The target is a BON domain-containing protein from Nitrospina.

Target sequence: MLRWMSCALLTIALLLPVSTYARELRQPWQILIDSVTYLRGLPEVAWVRVEGHHVLIGWTEPPRRFRAINLTAAKYASRALPKEEVHIVSLRANQDEWHPGSDEPSLCTTAAIKGEIIKTNC

Starting binder sequence: NLEDDLIPKRLEIRLPDYSEAEVRAIGREQRAAALAGGAIDPRVTIRQSPEHPRNWTLILPYLRFRNAAQ

A model of the two together, with the target as the first chain:
């Protein structure tokens, strides 16, 4: 019964993902993905990118409510990662080389911390 | 709407300061999670930065599930 008697400790170890073993248990990008993955269900979204504490949304054709969607995403993401200032950036789908620090303007950006918007031009 | 036929809704994750082995392990985890959530043939790719070899982009295309495409 070696396989069952040892499994309590090995089962705990097996519940940890391999990437967790190589790094800290939960990384900021994992937390951000979970909080904003619903954006991938929107028909006008072509892609989502997580880069540092920025979430970038690539819109094929921004709907009328894209600014409100951006603001809402900032609240959710900043609540999920409460120690950090989170930025939600709306971009056109063809701005896929855009990164934080680019000179090219975004459609709009919202910064939030702990569920509170601190800056936005959305 | 051309969601099924034109552009998969991809997720990109920029992973600074990672080894290839770590990125590939993350890719396997993300694929397994997508399959557990009902995705059909989730393709996970990695791209190494040509300028910064320890910088990676993990790309998870968001493919439509068969039940969602009803």
């Amino acid at each position: 019964m070696l396989r069952w008697m040892s499994c309590a400790l090995l089962t705990i170890a097996l519940l940890l993902p391999v990437s967790t073993y190589a790094r800290e248990l939960r990384q900021p990008w994992q937390i951000l993905i979970d909080s904003v993955t619903y954006l991938r269900g929107l028909p006008e979204v072509a892609w989502v990118r997580v880069e540092g504490h920025h979430v970038l949304i690539g819109w094929t054709e921004p709907p009328r409510r894209f600014r409100a969607i951006n603001l809402t995403a900032a609240k959710y993401a900043s609540r999920a990662l409460p120690k950090e200032e989170v930025h939600i950036v709306s971009l056109r789908a063809n701005q896929d080389e855009w990164h934080p620090g680019s000179d090219e303007p975004s459609l709009c950006t919202t910064a939030a911390i702990k569920g509170e918007i601190i800056k936005t031009n959305c | 709407n051309l969601e099924d036929d034109l552009i998969p809704k991809r997720l990109e994750i920029r992973l600074p300061d990672y080894s290839e082995a770590e990125v590939r392990a993350i890719g396997r985890e993300q694929r397994a999670a997508a399959l557990a959530g009902g995705a059909i043939d989730p393709r996970v790719t990695i791209r190494q930065s040509p300028e910064h070899p320890r910088n990676w982009t993990l790309i998870l295309p968001y493919l439509r599930f068969r039940n969602a495409a009803q």

All structures and effects on binding described here were predicted computationally rather than measured.

## Candidate 1

The predicted interaction between the target and the Arg10 to Phe variant suffered greatly. Binder Arg10, in the first strand, had made backbone hydrogen bonds with target Ala46 and Val48, lain against Trp47 and formed a salt bridge with Asp96. Phenylalanine cannot replace that charge pairing, which may be why no reliable complex emerged.

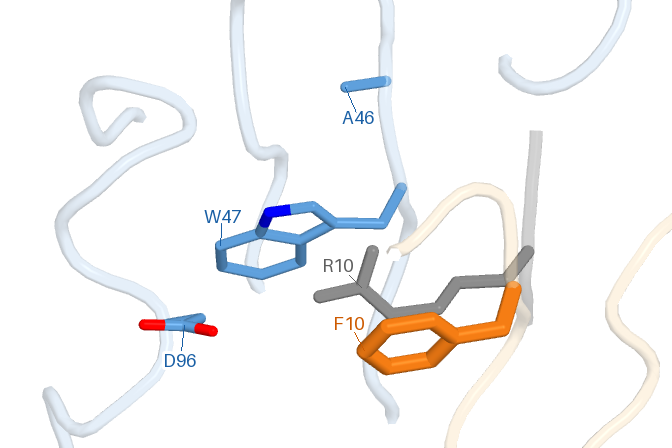
Arg10 to Phe overlaid on the earlier pose near target Ala46, Trp47 and Asp96, with the old side chain gray, the new one orange and target residues blue. Throughout, dashed lines are the polar contacts of just the one model drawn; a bond that most other predictions lack is treated as absent in the text.

## Candidate 2

With Glu12 changed to Leu, the binder was expected to bind far less strongly. Binder Glu12 had continued the strand pairing along target Val48 and Val50 while forming a salt bridge with Arg49. Leucine left that arginine without its acidic partner, a plausible reason the binder's placement became uncertain.

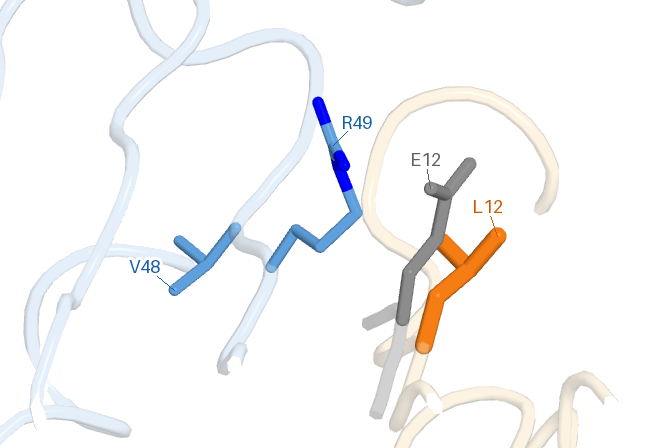
Glu12 to Leu beside target Val48 and Arg49.

## Candidate 3

When Arg10 to Asp and Arg14 to Met were modeled together, the complex was strongly destabilized. Binder Arg14 had bonded to the backbone of target Val50 and rested against Glu51 and the like-charged Arg49. Methionine would ease that repulsion, but Asp10 could introduce another with target Asp96. No dependable pose was available to test either idea.

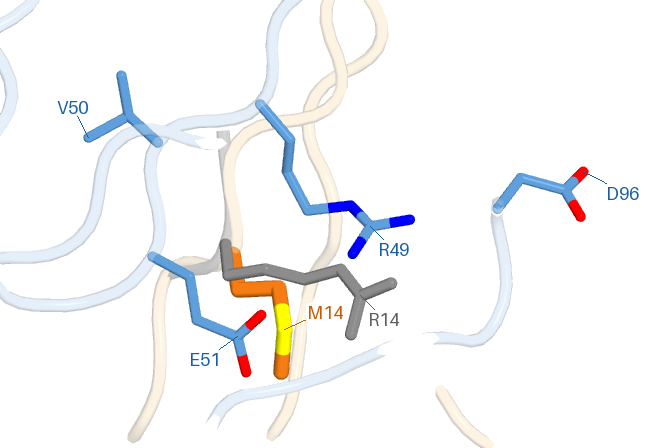
Arg14 to Met overlaid on the earlier pose near target Arg49, Val50 and Glu51.

## Candidate 4

When Glu29 to Asp was introduced into the running best, still the starting design, predicted binding declined. Binder Glu29 sat in the first helix without lasting target contact, so contacts did not explain the uncertain pose that followed. Aspartate suits helices less well and may have unsettled the fold.

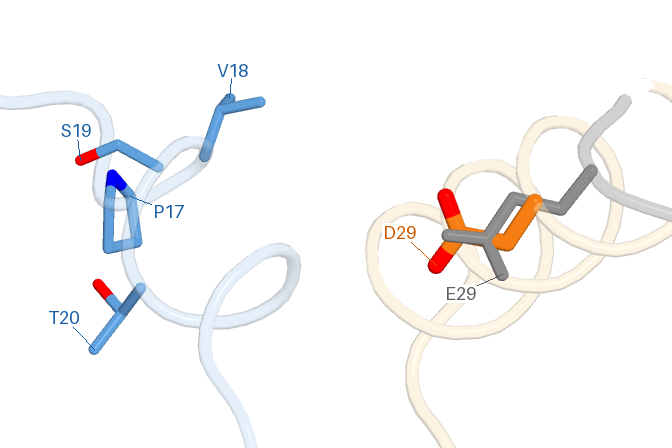
Binder Glu29 to Asp, shown with target Pro17, Val18, Ser19 and Thr20.

## Candidate 5

Due to Leu60 to Trp, the computed interaction was severely undermined. Binder Leu60, in the third strand, had only grazed target Arg40. The much larger ring may not have fitted there, though the pose was too uncertain to show this.

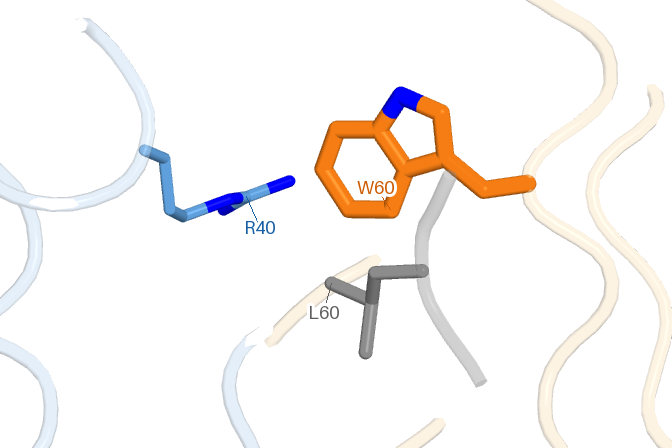
Leu60 to Trp overlaid on the earlier pose beside target Arg40.

## Candidate 6

Binding was evaluated for Ile7 to Phe with Arg14 to Trp, which hurt predicted binding. Binder Ile7 had no persistent target contact, while Trp14 replaced a flexible, charged side chain beside target Arg49 and Glu51 with a rigid ring. The variant had no convincing pose, and neither mutation could be singled out.

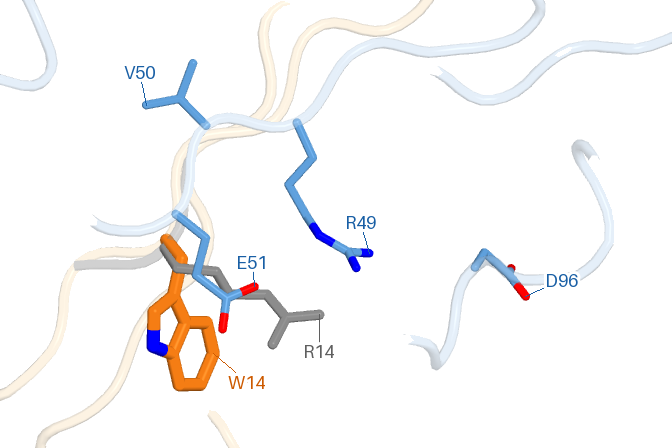
Arg14 to Trp near target Arg49, Val50 and Glu51.

## Candidate 7

For the variant combining Arg10 to Asp and Glu12 to Tyr, the modeled interaction suffered badly. Together these removed the binder's charge partners for target Asp96 and Arg49, which probably contributed to the unresolved pose.

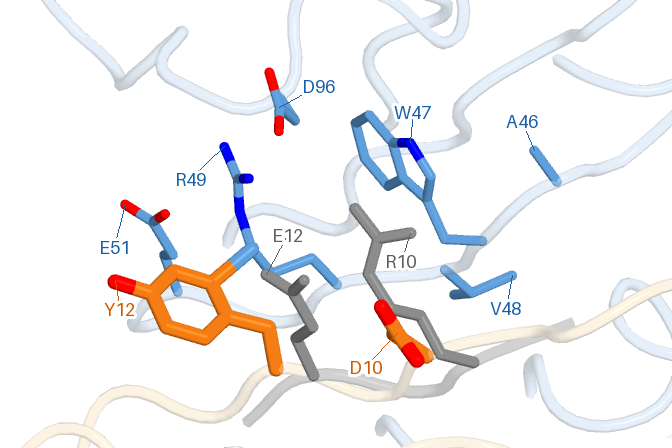
Arg10 to Asp and Glu12 to Tyr near target Trp47, Arg49 and Asp96.

## Candidate 8

With Asp17 changed to Lys, the binder was predicted to bind less strongly. This binder loop residue had made a backbone hydrogen bond to target Arg23. Bringing a positive charge near that arginine may have been unfavorable, but no trustworthy pose confirmed it.

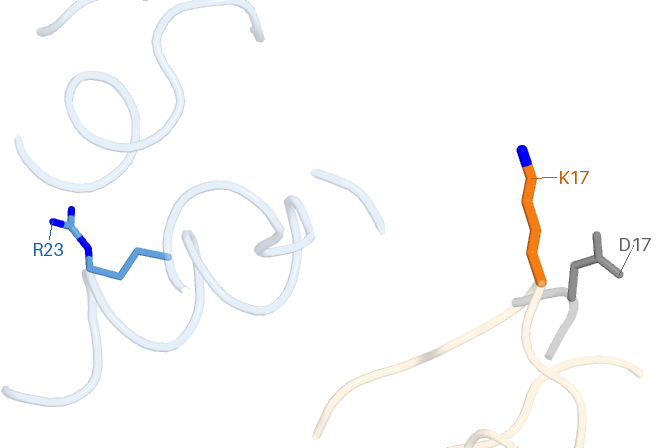
Asp17 to Lys beside target Arg23.

## Candidate 9

When Pro8 to Glu and Arg10 to Ser were modeled, the complex was greatly destabilized. Binder Pro8 had made no regular target contact, whereas Ser10 gave up the length and charge that had reached target Trp47 and Asp96. The binder could not be placed reliably.

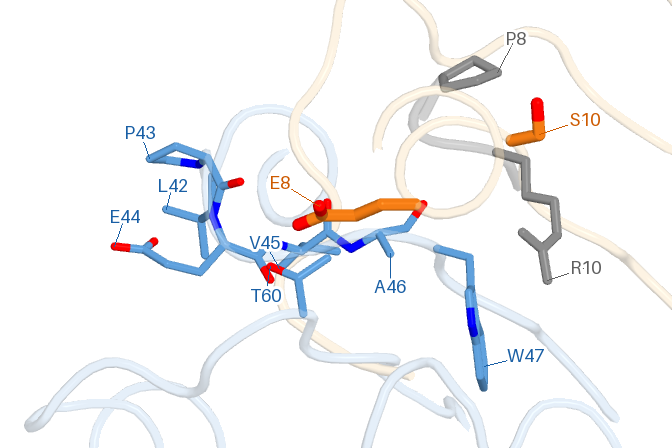
Pro8 to Glu and Arg10 to Ser overlaid on the earlier pose near target Pro43, Ala46 and Trp47.

## Candidate 10

When Arg10 to Ser alone entered the running best, predicted binding declined sharply. The pose was again uncertain, so this mutation was enough to account for the previous result. With both a small polar residue and an aromatic one faring poorly, the position seemed to need arginine's combination of reach and charge.

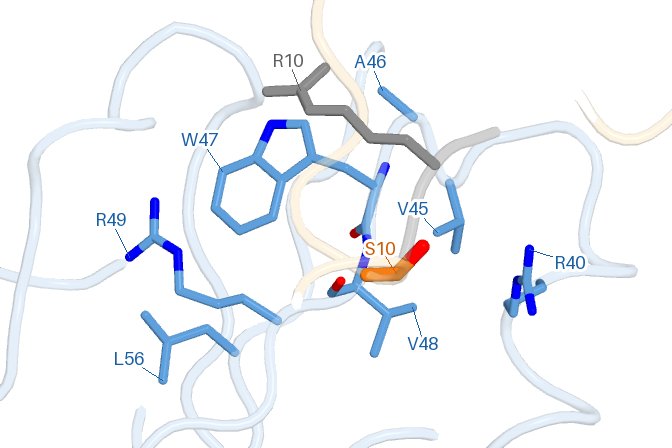
Arg10 to Ser overlaid on the earlier pose near target Ala46, Trp47 and Val48.

## Candidate 11

Due to Glu12 to His and Glu29 to Asp, the predicted interaction was heavily undermined, leaving no credible pose. Histidine could not offer target Arg49 a negative charge. The helix mutation had already been unfavorable alone, but the larger drop here suggested an added cost at binder position 12.

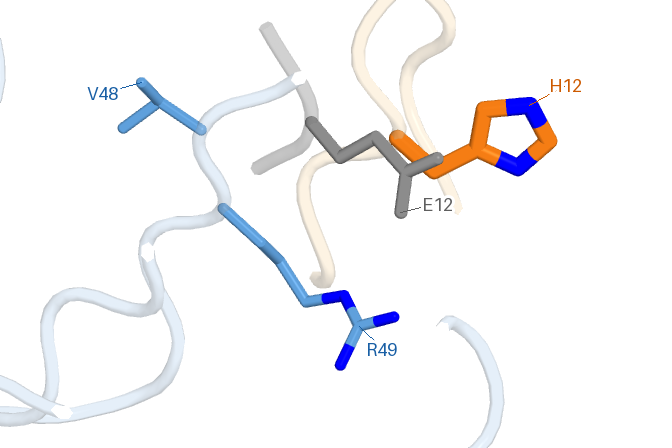
Glu12 to His overlaid on the earlier pose beside target Val48 and Arg49.

## Candidate 12

Binding was evaluated for Lys9 to Phe with Tyr62 to Trp, which helped predicted binding. Binder Lys9 had hydrogen-bonded to the backbone of target Leu42; Phe9 instead nestled against Arg40, Val45 and Val48. In the binder's third strand, Tyr62 had leaned on target Arg40, but Trp62 made no consistent contact.

An aromatic ring plausibly suited the valines and the hydrocarbon stretch of the arginine, although the pose also shifted and neither mutation was tested alone. Both were carried forward in the new running best.

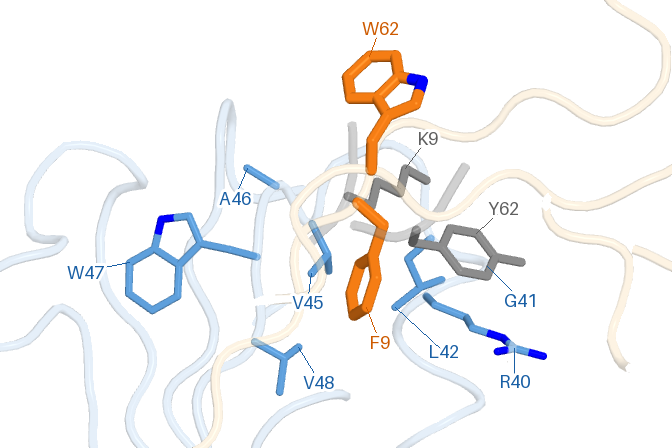
Lys9 to Phe and Tyr62 to Trp near target Arg40, Leu42, Val45 and Val48.

## Candidate 13

The computed interaction between the target and the variant with Arg10 to Asn and Phe65 to Tyr suffered. Binder Asn10 kept the contact with target Trp47 and the backbone bond to Val48, but lost the one to Ala46. Binder position 65 had no stable target contact with either side chain. Arg10 lacked its salt bridge in this running best, so weaker strand pairing was a likelier, though unproven, explanation.

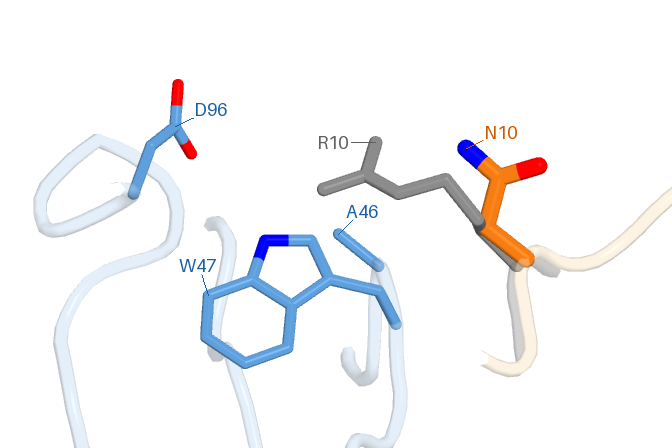
Arg10 to Asn near target Ala46, Trp47 and Asp96.

## Candidate 14

With Arg10 changed to Phe and Asp17 to Trp, the binder was expected to bind much less strongly, and its pose was unresolved. Binder Asp17 no longer had a steady target contact to lose. Phe10, beside target Trp47, had been damaging alone earlier, so little could be concluded about Trp17.

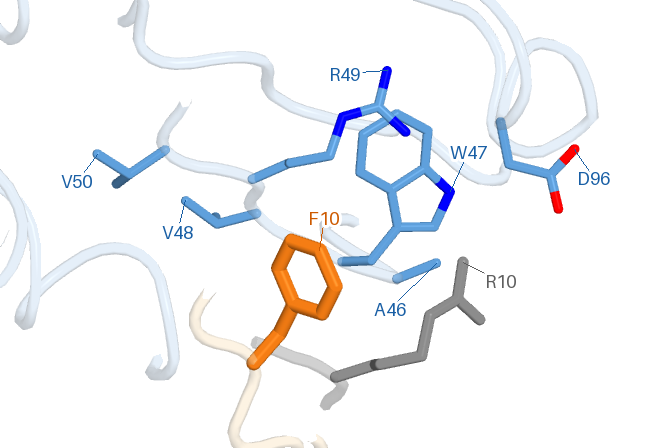
Arg10 to Phe overlaid on the earlier pose near target Ala46, Trp47, Val48 and Asp96.

## Candidate 15

When Leu15 to Trp and Glu22 to Tyr were modeled, the complex was severely destabilized. Binder Leu15 had rested against target Trp29, while helix residue Glu22 had lost its original salt bridge to target Arg23. A second tryptophan may have crowded Trp29, but without a reliable pose or separate tests this remained a guess.

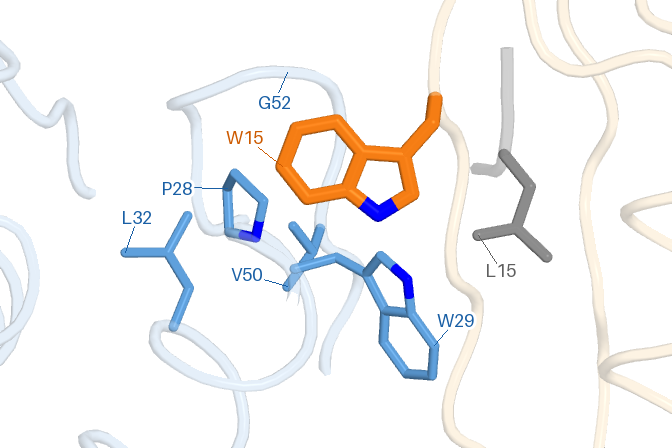
Leu15 to Trp near target Pro28, Trp29 and Leu32.

## Candidate 16

When Arg10 to Asn and Glu12 to Asp were introduced into the running best, predicted binding fell steeply, with no dependable pose. Binder Asp12 kept the negative charge but had less reach toward target Arg49. Since Asn10 had been less damaging in candidate 13, length may matter at position 12 as well as charge.

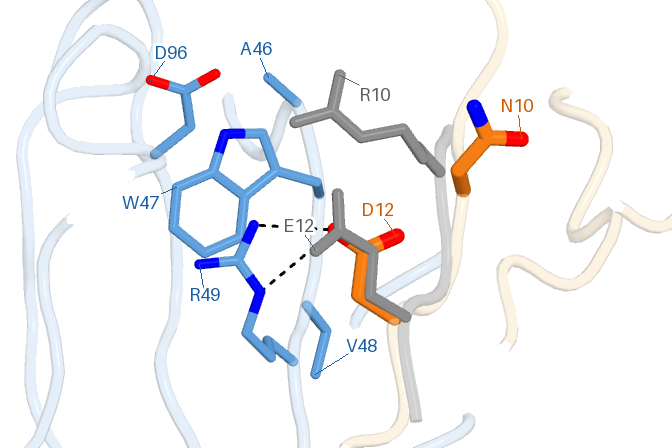
Arg10 to Asn and Glu12 to Asp near target Trp47, Arg49 and Asp96.

## Candidate 17

Due to Asp17 to Ala, the predicted interaction was greatly reinforced. Neither side chain held a lasting target contact from this binder loop. Elsewhere, binder Ile7 gained packing against target Pro43 and Phe9 against Ala46 and Trp47, while Leu11 lost touch with target Ile33.

Local contacts did not explain the gain. A small, neutral residue may have let the loop and adjoining strand settle better than aspartate or lysine did. The mutation was kept.

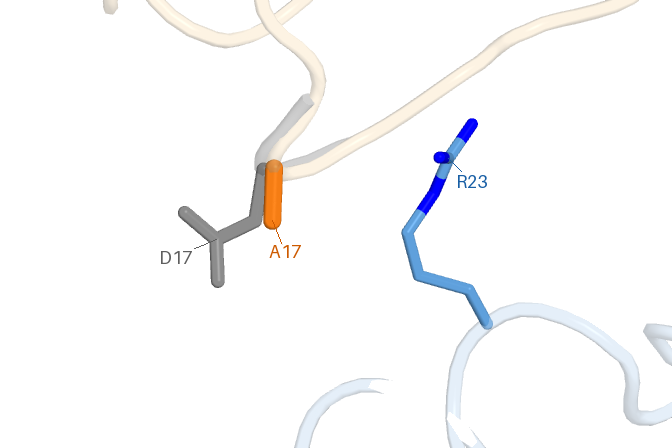
Asp17 to Ala, shown with target Arg23.

## The resulting design

Candidate 17 was the best overall, carrying Lys9 to Phe, Asp17 to Ala and Tyr62 to Trp. It was predicted to bind far better than the starting design, with a confidently modeled interface.

Final binder sequence: NLEDDLIPFRLEIRLPAYSEAEVRAIGREQRAAALAGGAIDPRVTIRQSPEHPRNWTLILPWLRFRNAAQ

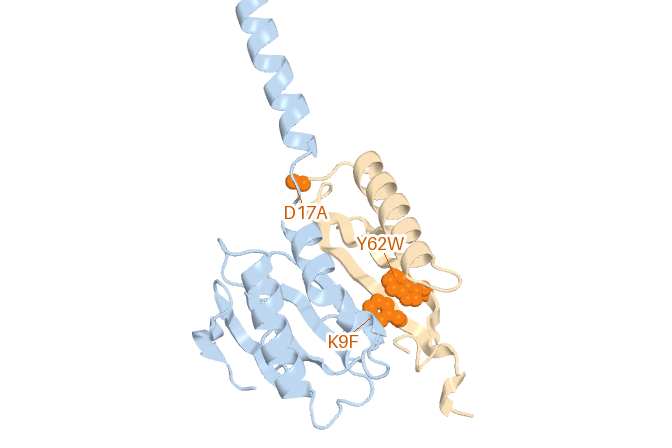
The final complex, with the target pale blue, the binder pale orange and side chains differing from the start as orange spheres.

## What this target wants

The predictions favored a binder strand paired with target Ala46, Val48 and Val50 through the backbones of residues 10, 12 and 14. Long, charged side chains suited these positions: in the final model, binder Arg10, Glu12 and Arg14 formed salt bridges with target Asp96, Arg49 and Glu51, respectively. The evidence was strongest for Arg10 and Glu12, since Arg14 was never changed alone.

The alternating positions favored hydrophobic groups. Binder Phe9 lay against target Arg40 and Ala46 through Val48, and Leu11 met Val48. Binder Ile13, Leu15 and Ile26 gathered around target Trp29, to which Tyr18 hydrogen-bonded. From the binder's third strand, Trp62 now touched target Arg40, and Arg64 bonded to the backbone of Arg40, Leu42 and Val45.

Away from these contacts, the predictions preferred alanine to aspartate or lysine at binder position 17. They argued against replacing Arg10 or Glu12, putting tryptophan at 60 or aspartate at 29, and, less certainly, adding bulk at 15.